Mutating an antibody Fv against a Hymenobacter DUF551 protein

The target is a DUF551 domain-containing protein from Hymenobacter: MPPVTTPLWIARAQQLPQPNQQVLVYVPTSWLEITVATYKPTNASKSAHMFVTPDPRGVDRYVKGVTHWMPLPAPPELTNPT

The starting Fv, numbered sequentially along its heavy (H:) and light (L:) chains, is: VH: EVQLVESGGGLVQPKGSLKLSCAASGFTFSKHLMNWVRQAPGKGLEWVARIFNKLDDYVTYYADSVKDRFTISRDDSQSMLYLQMNNLKTEDTAMYYCVRSNMRYWGQGTSVTVSS VL: DIQMTQSPASLSASVGETVTITCRASGNIDNELAWFQQKQGKSPQLLVYNANSLEDGVPSRFSGSGSGTQYSLKINSLQPEDFGSYYCQHIERNSTTFGGGTKLEIK

Modelled complex:
Amino acid sequence: MPPVTTPLWIARAQQLPQPNQQVLVYVPTSWLEITVATYKPTNASKSAHMFVTPDPRGVDRYVKGVTHWMPLPAPPELTNPT
Amino acid sequence: EVQLVESGGGLVQPKGSLKLSCAASGFTFSKHLMNWVRQAPGKGLEWVARIFNKLDDYVTYYADSVKDRFTISRDDSQSMLYLQMNNLKTEDTAMYYCVRSNMRYWGQGTSVTVSS
Amino acid sequence: DIQMTQSPASLSASVGETVTITCRASGNIDNELAWFQQKQGKSPQLLVYNANSLEDGVPSRFSGSGSGTQYSLKINSLQPEDFGSYYCQHIERNSTTFGGGTKLEIK
Repeated sequence: MPPVTTPLWIARAQQLPQPNQQVLVYVPTSWLEITVATYKPTNASKSAHMFVTPDPRGVDRYVKGVTHWMPLPAPPELTNPT
Repeated sequence: EVQLVESGGGLVQPKGSLKLSCAASGFTFSKHLMNWVRQAPGKGLEWVARIFNKLDDYVTYYADSVKDRFTISRDDSQSMLYLQMNNLKTEDTAMYYCVRSNMRYWGQGTSVTVSS
Repeated sequence: DIQMTQSPASLSASVGETVTITCRASGNIDNELAWFQQKQGKSPQLLVYNANSLEDGVPSRFSGSGSGTQYSLKINSLQPEDFGSYYCQHIERNSTTFGGGTKLEIK
């Protein structure tokens, strides 16, 4: 059986995602710690580099305190469907 | 099951010192930042200190009320969190809780009484 | 640092009533707020996080709302087990702030 590879977290300081890329983010101080967010830089200042996620009311929310991110994993593959 | 068990509380005189411990089990301790939170009798919750894990170089932060008197530390090999409390004041009298990141897991607390 | 002002400090209500507890932040906290319940002699328990997300196992009569600097916890149809103390919480990298608390007592 092929080995399961360990996901690689990318430090925000080392590399940022592509604009509009949806990623997993790590926020060590949050109640969820790991969540999905979209990288939406605004380009005007470094405080404008933003990870956002939808609020339940449909308005994007700024996700503060992101230290690491990683690409979303591929969806599971089906085997032997009936 | 996640467990956090505090110990080391007791009665101490003003200007004295005390060291609190928290034994962690049921999770990978080294992957979590940790906090101390206290509650004076009949009063509200007050955050005391935080220590990050190795990913953030074990950086520490303190509430202004305890800065320069208290030191938070951890031993990841033993899954232990510590709070060294020096120059204690009567207003430090409280129940002290060990609290994991994400704030879902709290110990039962250890009681500290600072009385002349 | 962000300050959290919680009101009321105490509240008396009867079983079956609906109550609202509020928390005001000294600056915009972008829904980074949680609500905790503490029953006498027990450790606090998380009820709501991210302002309006209900923690698993918490009854649906609890709800959080608000944005910016003003946030509320609403408890519909109070039950006997709901009496106790309630705290809001905001977390930043370098600090954590609790509101002053609200003691909810049976009338």

Every structure and every effect on binding here comes from computation, not from experiment.

1. The first candidate is H:F52I, in CDR-H2, where the phenylalanine packs against the target's loop residues P28 and T29. Predicted recognition of the target is far poorer than in the starting design. The complex can no longer be modelled with confidence. Aromatic rings stack well on proline, and a branched aliphatic side chain probably cannot replace that flat face.

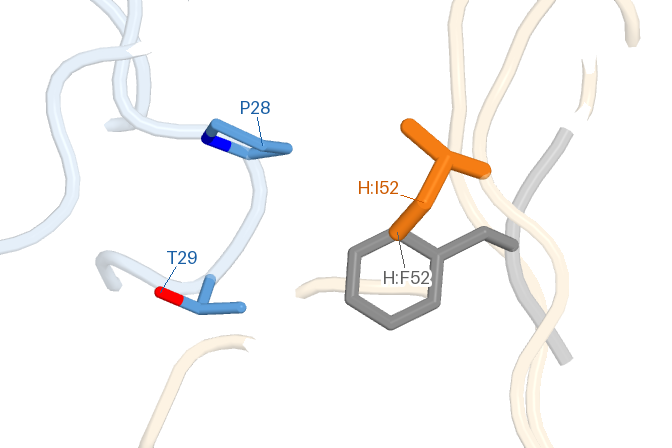
H:F52I beside target P28 and T29, with the old side chain in gray, the new one in orange and the target's residues in blue. Only one of the repeated predictions is pictured each time, with dashes for its possible hydrogen bonds; a bond that most other predictions lack is treated as absent in the text.

2. L:Y49G changes a framework tyrosine that rests on target W31 and L32. The predicted grip on the target loosens, and no reliable binding pose emerges. Glycine has no side chain, so the likely cost is losing the cover over these hydrophobic residues.

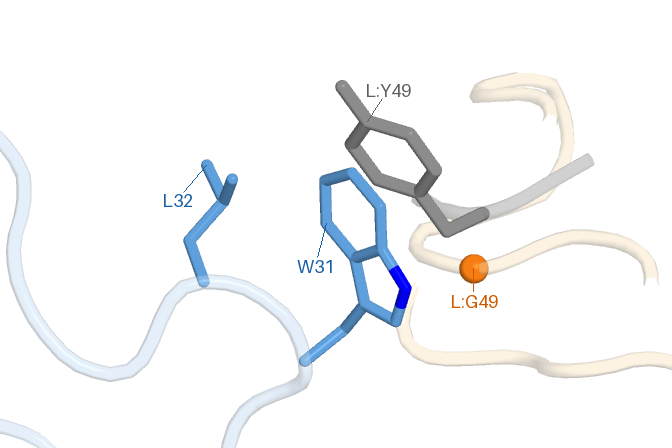
L:Y49G with target W31 and L32.

3. H:F52V returns to the phenylalanine over target P28 and T29. What it produces is much weaker predicted binding, again without a trustworthy pose. Valine and isoleucine are both hydrophobic, so greasiness alone seems insufficient here. The ring's shape or reach probably matters.

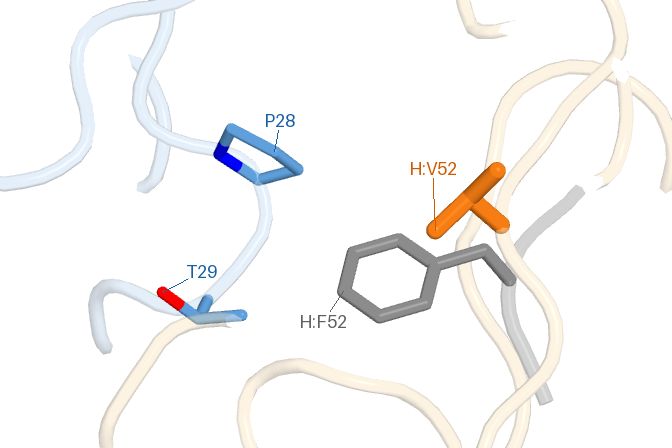
H:F52V with target P28 and T29.

4. H:L33G removes a CDR-H1 leucine side chain that also lies against target P28 and T29. The calculations indicate that it disfavors complex formation. The glycine makes no consistent contact, and although H:L55 picks up packing on target Y26, that apparently does not make up for the gap. The starting design remains the best so far.

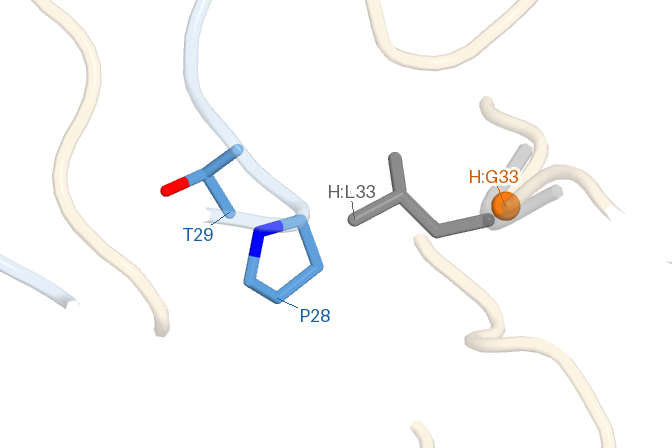
H:L33G with target P28 and T29.

5. H:D56L replaces a CDR-H2 aspartate that only grazes target P28 and T67. It is expected to raise affinity. The leucine packs properly against both residues. A proline ring and a threonine methyl group offer a carboxylate little to compensate for shedding water, so a nonpolar side chain plausibly suits them better. This becomes the best design so far.

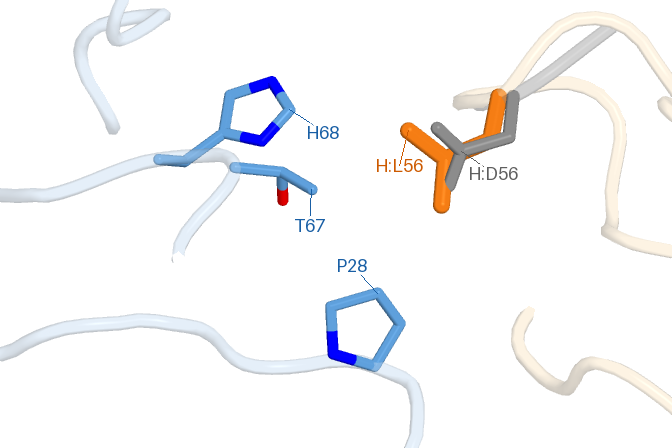
H:D56L with target P28, T67 and H68.

6. Next is L:N31Y in CDR-L1, where the asparagine leans on target R61. Predicted recognition improves over the best design so far. The tyrosine lies against D55 and P56 instead, on a different stretch of the target from the P28 loop. A broad ring meeting a proline is a likely source of the gain. The mutation is carried forward along with H:D56L.

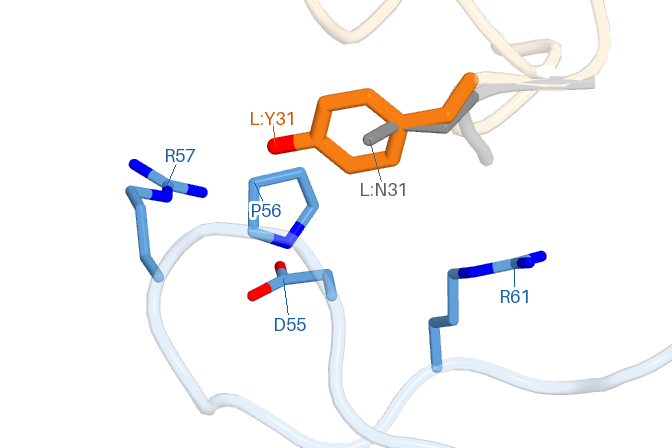
L:N31Y with target D55, P56, R57 and R61.

7. L:Y49H puts a smaller, more polar ring in place of the tyrosine on target W31 and L32. The modelled grip neither tightens nor loosens appreciably. Histidine keeps both contacts, and L:N50 now also packs on W31. Taken with the glycine result, this suggests that the position needs a side chain to cover the patch, but not tyrosine specifically. With nothing gained, the tyrosine stays.

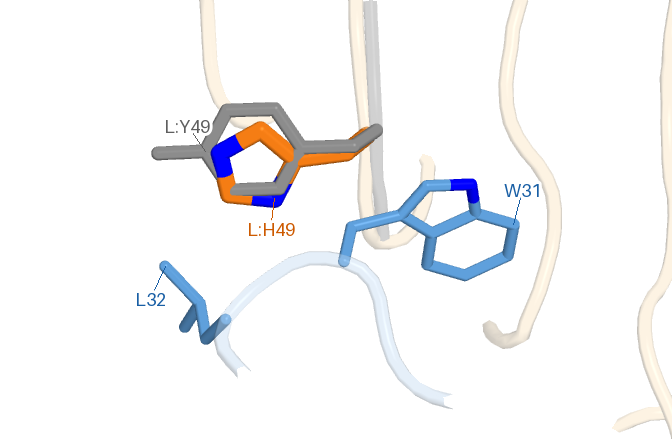
L:Y49H with target W31 and L32.

8. L:Y31R swaps the newly introduced tyrosine, which sits on target D55 and P56, for arginine. The result is weaker predicted binding. The arginine packs on D55, forms a salt bridge with it and hydrogen-bonds to the backbone of target V59. Elsewhere, L:E32 bonds to the backbone of target K64 and L:L46 meets W31. The packing on P56 is gone, however. Surface salt bridges compete with water, and these additions seem to be worth less than the ring on the proline.

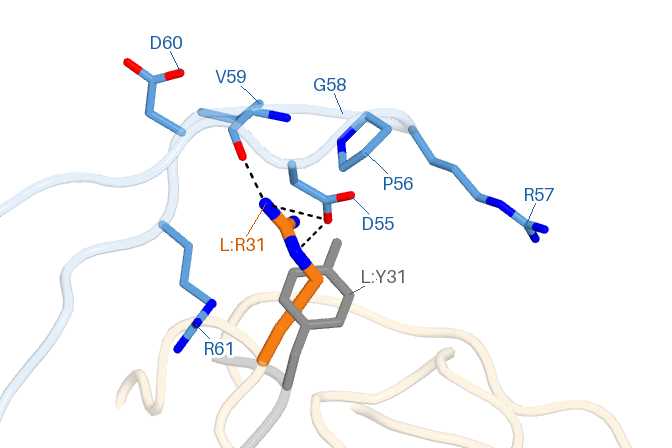
L:Y31R with the target stretch from D55 to R61.

9. H:R104N shortens a CDR-H3 arginine that hydrogen-bonds to the backbone of target W31. The calculations indicate that it strongly disfavors complex formation, and the placement of the Fv becomes uncertain. Asparagine can donate hydrogen bonds too, but it probably cannot reach the same partner, and it also lacks the positive charge.

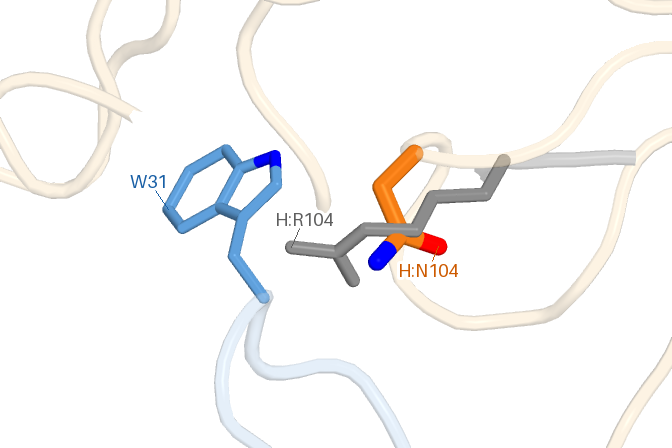
H:R104N with target W31.

10. H:M103Y alters the neighboring CDR-H3 methionine, which packs against target W31. It is expected to raise affinity. The tyrosine itself holds no stable contact with the target, while over in the light chain the backbone of L:D30 gains a hydrogen bond to target R61. A shift in loop shape or in how the Fv sits is possible, but the contacts do not really explain the gain. H:M103Y joins the best design so far.

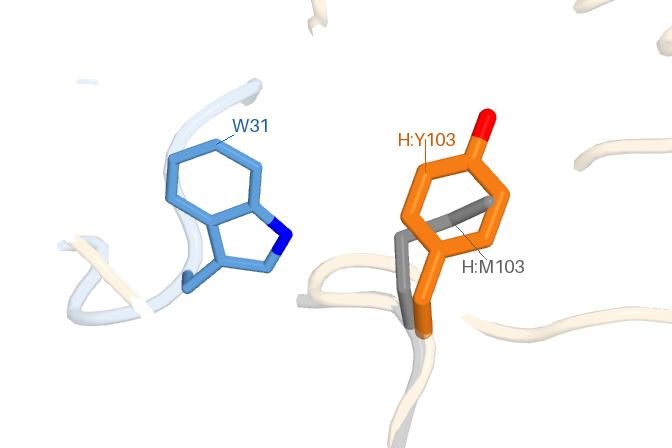
H:M103Y with target W31.

11. H:N102G strips the side chain from a CDR-H3 asparagine lying on target W31 and E33. Predicted recognition is about equal to that of the best design so far. The glycine just brushes S30, W31 and E33. H:N53 gains a hydrogen bond to target Y26, while the bond from L:D30 to R61 disappears. Either the asparagine contributes little or these changes offset each other. The mutation is not kept.

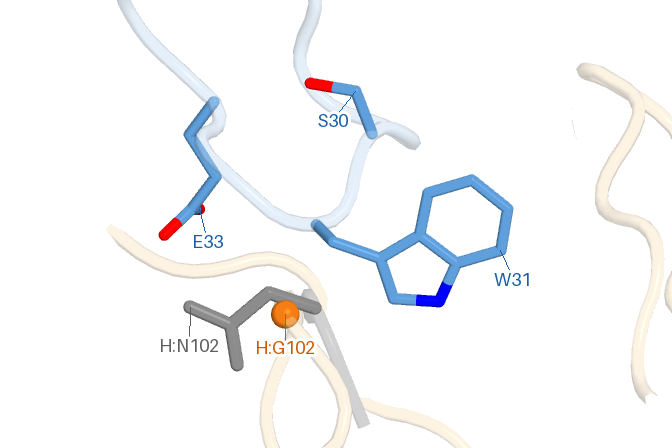
H:N102G with target S30, W31 and E33.

12. H:L55I exchanges a CDR-H2 leucine, packed against target H68, for its isomer. The predicted grip stays much the same. Isoleucine hardly reaches H68, but hydrogen bonds appear from H:N53 to target Y26 and from H:N102 to target E33. The H68 contact may be minor, or the new bonds may compensate for it. Leucine is retained.

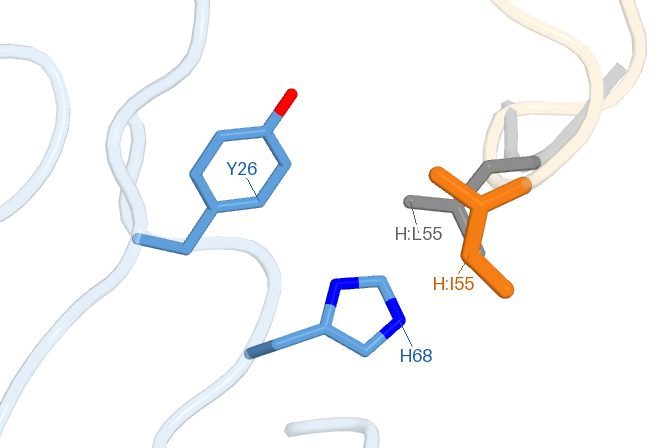
H:L55I with target Y26 and H68.

13. L:R93H changes a CDR-L3 arginine that only skims target T29 and T67. This produces essentially unaltered predicted binding. Histidine is just as loosely engaged with the same threonines, so neither side chain appears to do much for the interface. The arginine stays.

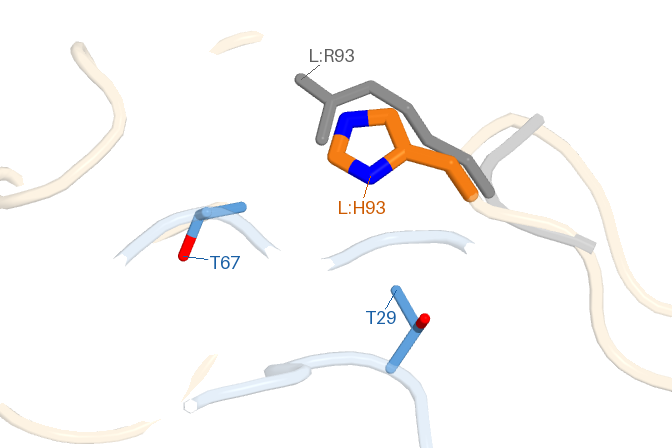
L:R93H with target T29 and T67.

14. L:Y31V tries a small hydrophobic residue in place of the tyrosine on target D55 and P56. The calculations indicate that it disfavors complex formation. Valine touches R61, as the original asparagine does. The bond from L:D30 to R61 is lost, and H:N102 gains one to target E33. Of the four residues tried here, only tyrosine packs on P56, which supports that contact as the reason for its advantage.

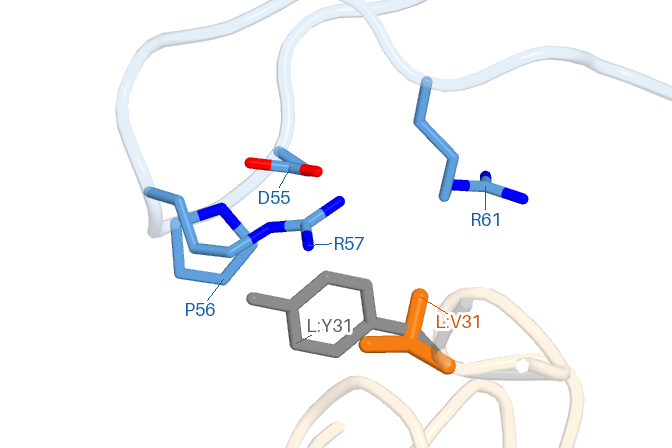
L:Y31V with target D55, P56, R57 and R61.

15. L:L33E puts a charge in place of a CDR-L1 leucine that has only marginal contact with target W31. It is expected to leave affinity roughly intact. The glutamate is similarly marginal, and L:L46 gains packing on W31. This position usually points into an antibody's core, so a neutral interface prediction should not be read as showing that the fold tolerates a charge. The mutation is not adopted.

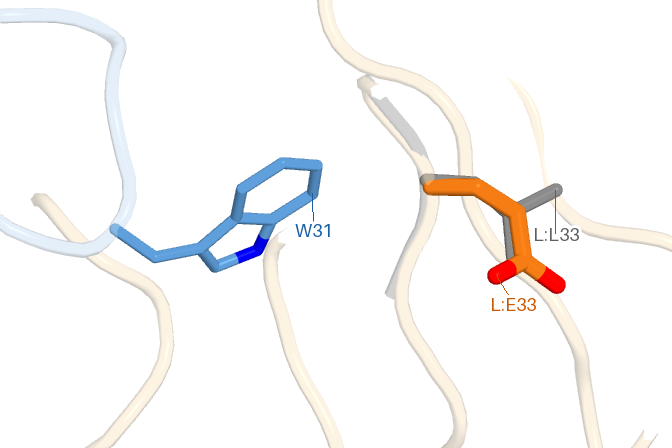
L:L33E with target W31.

The best design overall carries H:D56L, H:M103Y and L:N31Y. It is predicted to bind far better than the starting design, with moderate confidence in the modelled interface: VH: EVQLVESGGGLVQPKGSLKLSCAASGFTFSKHLMNWVRQAPGKGLEWVARIFNKLLDYVTYYADSVKDRFTISRDDSQSMLYLQMNNLKTEDTAMYYCVRSNYRYWGQGTSVTVSS VL: DIQMTQSPASLSASVGETVTITCRASGNIDYELAWFQQKQGKSPQLLVYNANSLEDGVPSRFSGSGSGTQYSLKINSLQPEDFGSYYCQHIERNSTTFGGGTKLEIK

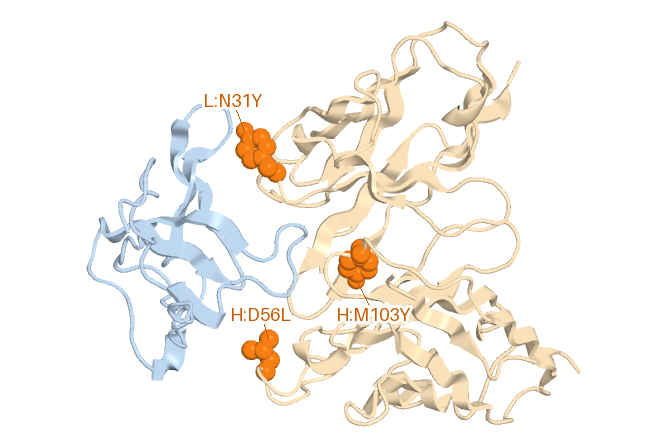
The whole final complex, with the target in pale blue, the binder in pale orange and the side chains that differ from the start as orange spheres.

So what does this target want? The predictions favor a binder that wraps the loop from P28 to E33. At target P28 and T29, they favor an aromatic ring at H:52 and hydrophobic bulk at H:33, with leucine rather than aspartate at H:56 to span P28 and T67. At target W31, they favor the long arginine at H:104 bonding to the backbone, and a ring at L:49, either tyrosine or histidine, that also covers L32. L:A34 and L:I91 pack on W31 too, L:Q89 hydrogen-bonds to it and H:S101 bonds to E33, though none of those four binder positions is tested.

Away from that loop, the predictions favor tyrosine at L:31 against target D55 and P56, with L:D30 and L:E32 engaging R61. They also prefer tyrosine to methionine at H:103, for reasons that remain unclear. H:55, H:102, L:33 and L:93 each accept the one substitution tried, without benefit.

The changes they disfavor are isoleucine or valine at H:52, glycine at H:33 or L:49, shortening H:R104 to asparagine, and giving up the ring at L:31, even in exchange for a salt bridge.